# Substitutions in a minibinder against sulfurtransferase DsrE/TusD

Target, bacterial sulfurtransferase DsrE/TusD: MKFAVLVYEGPYNHEASDSAYNFIQAALEKGHECRGIFFYHDGVYNVTKLMDPPQDDRHIANRWSELGAKGIDIVVCIAAAKRRGIVDDVLVDNVRISGLGQLTMMAIEADRMVVFGD

Starting binder: HITYYGDEESFILKGYPVKARNLRDSPDPRLRDSVEMSVWVPSVREWRTFIVPREDFVIFANQ

Predicted complex (target, then binder):
């Protein structure tokens, strides 16, 4: 099965980021394919390299970047990023800025689309 | 071309069936600047639906 993930909520203060990450890891372990991950609305905060969590907490942006390094297409919505003052050079490696066209293609190409948040 | 000031529209965009429902009359004020965008997915014969800001949909629809 090929799946895509949409994340609407920011890290740490909401469960959506952790739930999405745990779902993706479990699905990959079961042999499913991740078509892509789209960060929209407050979800764009998940992938800023400016976060500085305590050393004994998970680094949420880095674990998304690690998934991107494995070849998963990770897209941050340009409109949502601009509204929040997030520019390309503050994003972690292995993600890219693009628009709703990419969300649409993920929705068309995936067997399942899973939404986290709201 | 798409002019989206109505309540609901259905069209073909770049070869993909799309529809959108304007949420300006939603009881939730947080949704009033949004649309409910749906894309037809032929492989599973379903509409997939997303809440997106109206201005983002208009930009996307007119590309």
């Amino acid at each position: 099965m090929k799946f895509a993930v949409l994340v609407y909520e920011g890290p740490y203060n909401h469960e959506a980021s952790d739930s999405a990450y745990n779902f993706i890891q479990a699905a990959l372990e079961k042999g499913h394919e991740c078509r892509g991950i789209f960060f929209y609305h407050d979800g764009v905060y998940n992938v800023t390299k400016l976060m500085d969590p305590p050393q004994d907490d998970r680094h949420i942006a880095n674990r998304w970047s690690e998934l991107g390094a494995k070849g998963i297409d990770i897209v941050v919505c340009i409109a949502a990023a601009k509204r929040r003052g997030i520019v390309d050079d503050v994003l972690v490696d292995n993600v890219r800025i693009s628009g709703l066209g990419q969300l649409t293609m993920m929705a068309i190409e995936a067997d399942r689309m899973v939404v986290f948040g709201d | 071309h798409i002019t989206y000031y109505g309540d609901e529209e259905s069209f073909i965009l770049k070869g993909y069936p799309v529809k959108a429902r304007n949420l300006r009359d939603s009881p939730d004020p947080r949704l009033r600047d949004s649309v409910e965008m749906s894309v037809w997915v032929p492989s599973v014969r379903e509409w997939r639906t997303f809440i997106v800001p109206r201005e983002d949909f208009v930009i996307f629809a007119n590309q």

Every structure and binding outcome here is computed rather than measured.

## The binder's strands

Binder R48, on strand 4, hydrogen-bonds to the backbone of target A107, A110 and D111 and rests against A107. What does the substitution R48F do to predicted binding?

Prediction: Reduced binding, so the starting design remains our template, the best design so far. F48 cannot be placed with confidence, but its side chain cannot make those hydrogen bonds, which probably explains the loss.

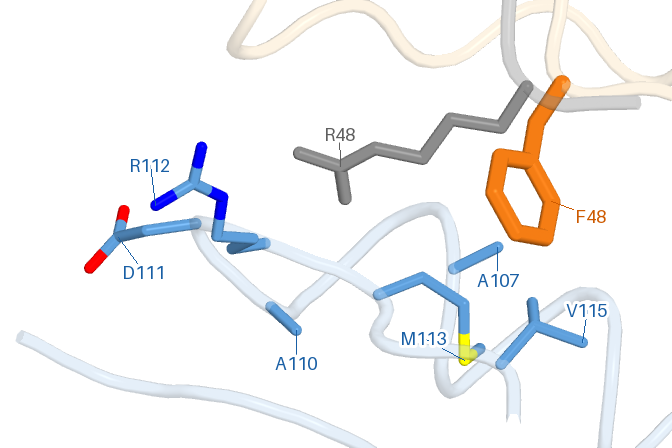
R48F near target A107, A110 and D111, with the old side chain gray, the new one orange and target residues blue. The close-ups each come from a single predicted structure, whose polar contacts are dashed; some don't hold up in repeat predictions, and the text doesn't count them.

Binder L13, on strand 1, has no consistent contact with the target. If I drop L13W from the panel, do I miss a better predicted binder?

Prediction: Yes, it binds far better and becomes the template. W13 lies against target G101, T104, M105 and I108, and binder M37 gains contact with target T104. The broad indole ring seems to cover helix surface that leucine cannot reach.

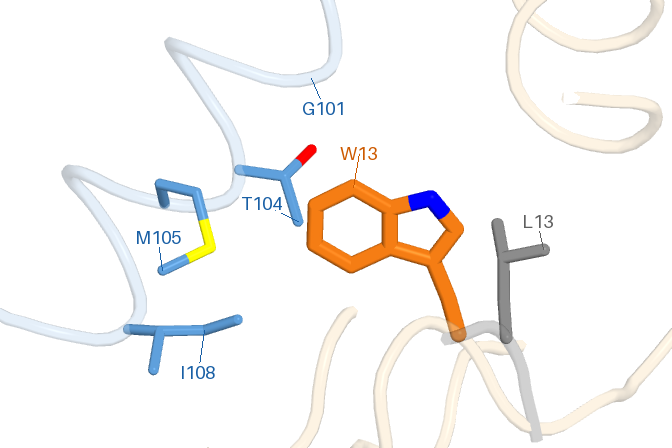
L13W with target G101, T104, M105 and I108.

Binder V52, on strand 4, sits against target Y40 and L100. Is V52F expected to reinforce the interaction?

Prediction: No, it likely undermines it, and valine stays. F52 adds target L103, but binder M37 loses target L100 and T104, and binder I51 loses its backbone hydrogen bond to target H41. The ring may crowd its neighbours.

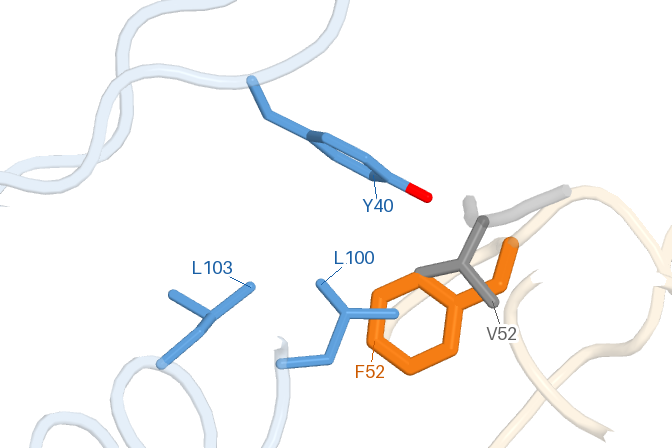
V52F with target Y40, L100 and L103.

Next door, binder I51 hydrogen-bonds through its backbone to target Y8 and H41. A colleague expects I51V to bind more poorly than the template. Do you agree?

Prediction: Binding is comparable, and the template stands. V51 only grazes those residues, and binder M37 loses target T104, so these contacts appear to contribute little.

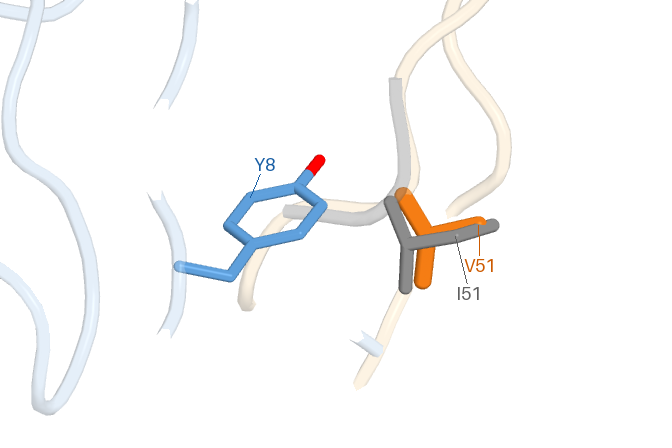
I51V with target Y8.

Binder M37, on strand 3, touches target L100 and T104. How would you sum up the modelled effect of M37Y?

Prediction: Greatly enhanced binding, so M37Y joins L13W in the template. Y37 keeps target L100 and hydrogen-bonds to T104. Pairing a ring with a hydroxyl plausibly suits this partly polar patch, even though binder I51 loses its bond to target H41 and binder P53 leaves target Y40.

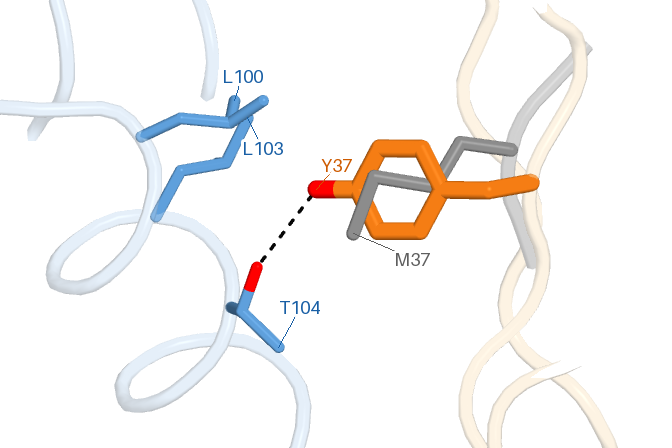
M37Y with target L100, L103 and T104.

The step Y37R replaces that tyrosine, with its hold on target L100 and T104. Would skipping it mean missing a predicted gain?

Prediction: No, binding declines sharply, and tyrosine stays. R37 hardly reaches target L100, the hydrogen bond disappears, and contacts rearrange around strand 4. A flexible, charged side chain is probably a poor partner for the target's leucine.

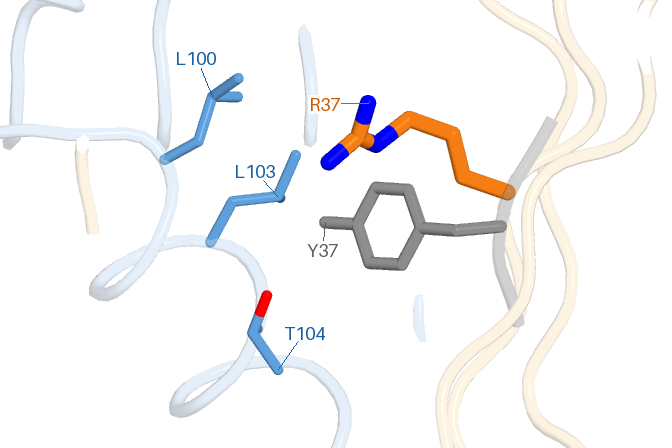
Y37R with target L100, L103 and T104.

## The patch around target R83

Binder D56, on helix 1, forms a hydrogen bond with target Y40 and a salt bridge with R83. Should we expect D56R to strengthen the interaction?

Prediction: No, it weakens it severely, so aspartate stays. Both bonds vanish, R56 merely brushes target R83, and the binder shifts. Two positive charges now stand where an attracting pair stood, a likely cause.

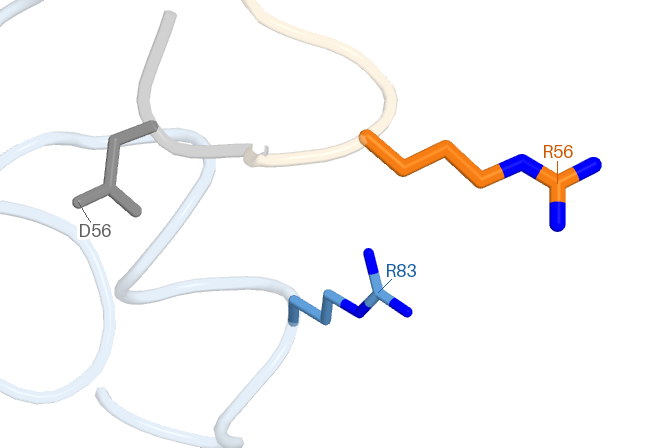
D56R with target R83, the old binder overlaid on the new pose.

Binder P53, on strand 4, leans on target H41 and R83. My colleague suspects that P53D lowers predicted affinity. Does it?

Prediction: No, binding is comparable, and proline is kept. D53 makes a salt bridge with target R83 and a backbone hydrogen bond to Y40, while binder Y37 loses target L100. The cost of stripping water from the new charge may cancel the gains.

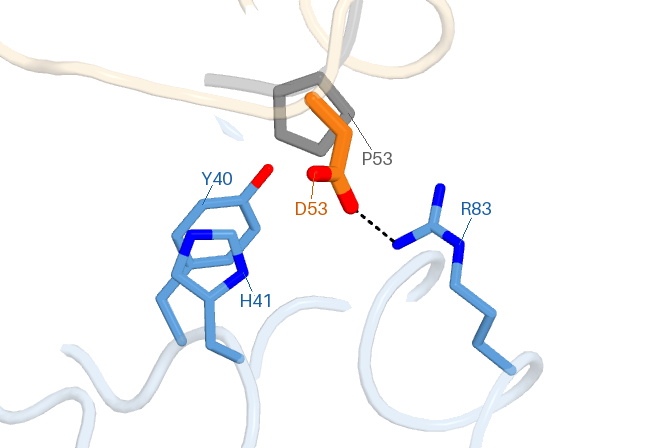
P53D with target Y40, H41 and R83.

P53K instead puts a positive charge where proline meets target H41 and R83. What is the computed consequence?

Prediction: Essentially unaltered binding, with no change of template. K53 keeps both contacts and adds a backbone hydrogen bond to target Y40. Since either charge is tolerated, charge seems to matter little at this position.

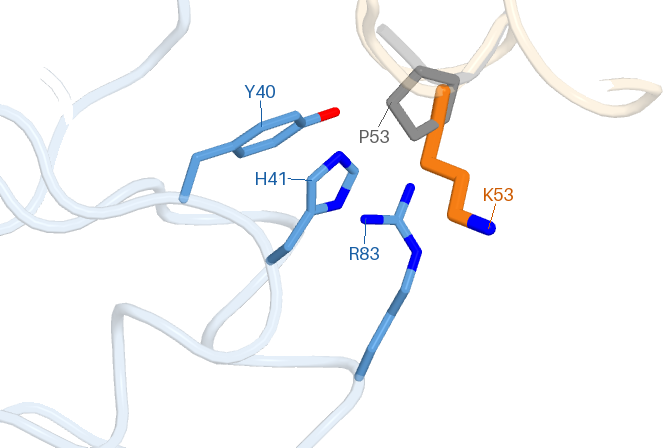
P53K with target Y40, H41 and R83.

## The nonpolar face and a binder loop

Binder F50, on strand 4, nestles among target L6, L103, A107 and M113. I am tempted to leave out F50L. Would I overlook a better predicted binder?

Prediction: No, drop it; binding falls steeply. L50 retains only target L103 and A107, and binder Y37, V39 and P53 also lose contacts. Leucine is hydrophobic too, but apparently too small to reach L6 and M113 on the target's strands.

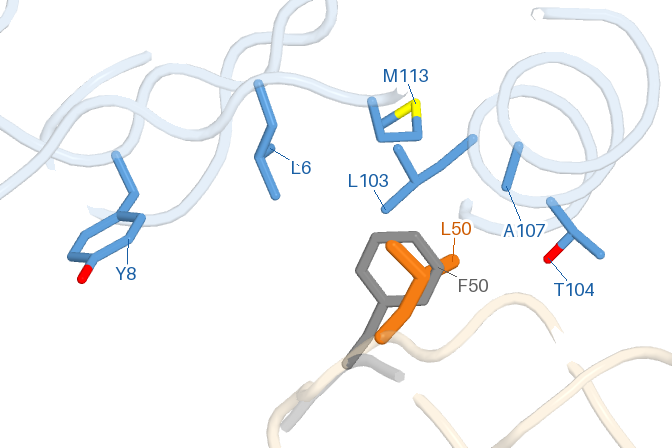
F50L with target L6, L103, A107 and M113.

Binder Y4 lies in a loop and makes no lasting contact with the target. Is Y4M likely to reinforce the modelled interaction?

Prediction: Yes, it is likely reinforced, and Y4M enters the template. M4 has no lasting target contact either, so the contacts do not explain this gain.

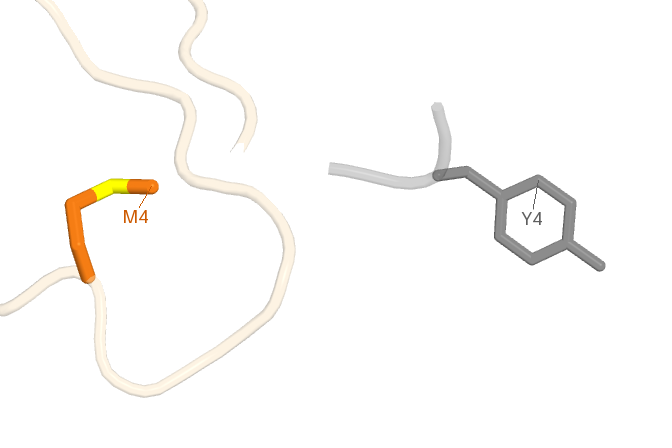
Y4M, the old binder overlaid on the new pose, with no target residue close enough to draw.

Binder F60, on helix 1, covers target L100, G101 and T104. Is F60V predicted to bind more poorly, as my colleague thinks?

Prediction: Yes, far more poorly, so phenylalanine stays. V60 reaches only target L100, and binder Y37, R48 and P53 shed contacts. Glycine leaves room on a helix for a flat ring, and valine is probably too short to fill that space.

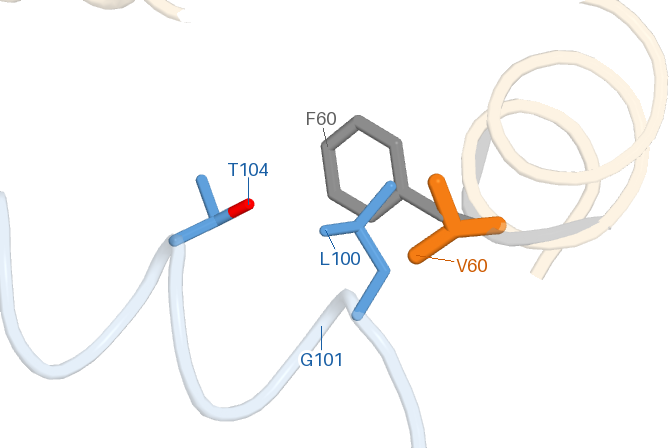
F60V with target L100, G101 and T104.

## Across the target helices, from R83 to I108

Return to binder P53, against target H41 and R83. What does an aromatic substitution, P53F, mean for predicted binding?

Prediction: Little change, and proline again stays. F53 keeps both contacts and makes the backbone hydrogen bond to target Y40. Acidic, basic and aromatic replacements all fare alike, suggesting a permissive position.

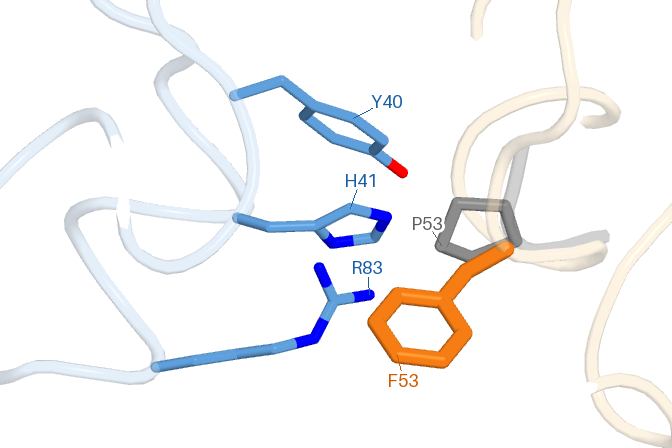
P53F with target Y40, H41 and R83.

Binder E55, on helix 1, forms a salt bridge with target R83. Would setting E55A aside cost us a predicted improvement?

Prediction: No, it binds about the same, and the template keeps glutamate. A55 scarcely meets target R83. The bridge may be dispensable because binder D56 already pairs with that arginine.

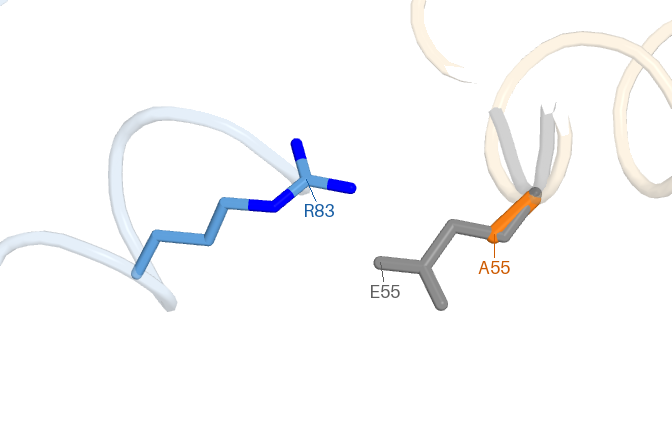
E55A with target R83.

Binder W13 spans target G101, T104, M105 and I108. Do you expect W13S to tighten the interaction?

Prediction: It greatly undermines it, so tryptophan stays. S13 contacts only target T104, with a hydrogen bond. The binder shifts, bringing its K14 and Y16 against target M105 while its Y37 and R48 lose contacts. A small polar group apparently cannot replace broad ring coverage.

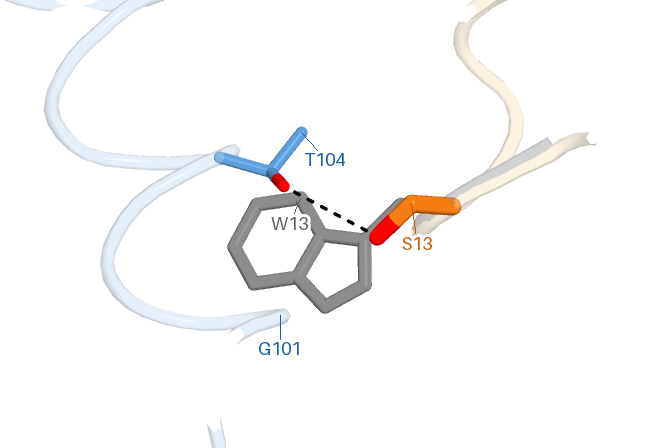
W13S with target G101 and T104, the old binder overlaid on the new pose.

Binder Y16, on strand 2, rests on target I108. My colleague thinks Y16F weakens modelled binding. What is your opinion?

Prediction: Binding is comparable, and tyrosine is retained. F16 still rests on target I108, suggesting that this contact does not need the hydroxyl.

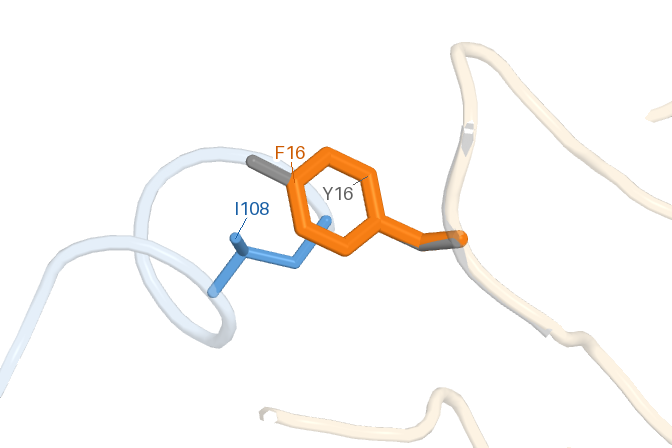
Y16F with target I108.

The step D56W puts a large ring in place of the binder aspartate that bonds to target Y40 and R83. How does computed binding respond?

Prediction: Greatly reduced binding, and the template stands. W56 settles against target C77, A79 and L100, but both polar bonds are gone. As with arginine here, their loss is the likely cause, and new nonpolar contacts do not appear to compensate.

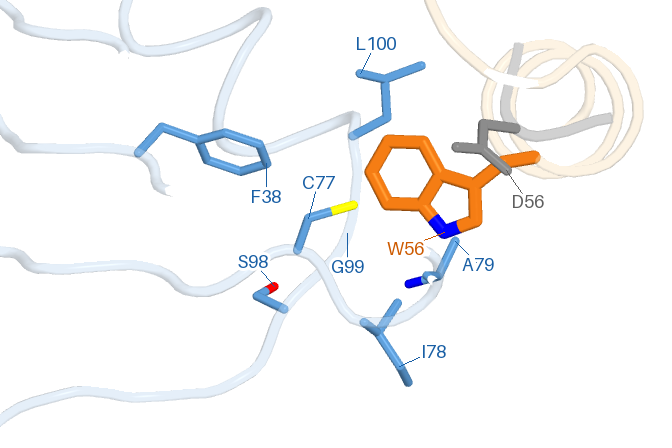
D56W with target C77, A79 and L100.

## The whole interface

The best design carries Y4M, L13W and M37Y. It is predicted to bind far better than the start, and its interface is modelled with confidence.

Final binder: HITMYGDEESFIWKGYPVKARNLRDSPDPRLRDSVEYSVWVPSVREWRTFIVPREDFVIFANQ

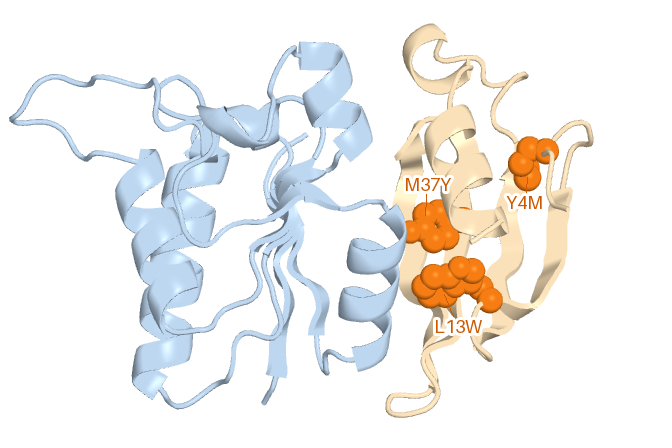
The final complex, with the target pale blue, the binder pale orange and the Y4M, L13W and M37Y side chains as orange spheres.

What does this target want from a binder? The predictions favor large aromatic side chains along the target helix from L100 to I108. Binder W13 and F60 cover its surface, Y37 adds a hydrogen bond, and F50 reaches across to the target's strands. They also favor particular polar partners: binder R48 for the target backbone at A107, A110 and D111, and binder D56 for target Y40 and R83. Methionine is preferred to tyrosine at binder position 4, for reasons unknown.

Binder positions 16, 51, 53 and 55 tolerate the substitutions tried, without predicted gain. The predictions argue against shrinking the rings at binder positions 13, 50 and 60, putting arginine at 37, enlarging V52 to phenylalanine, or giving up the polar bonds of R48 and D56.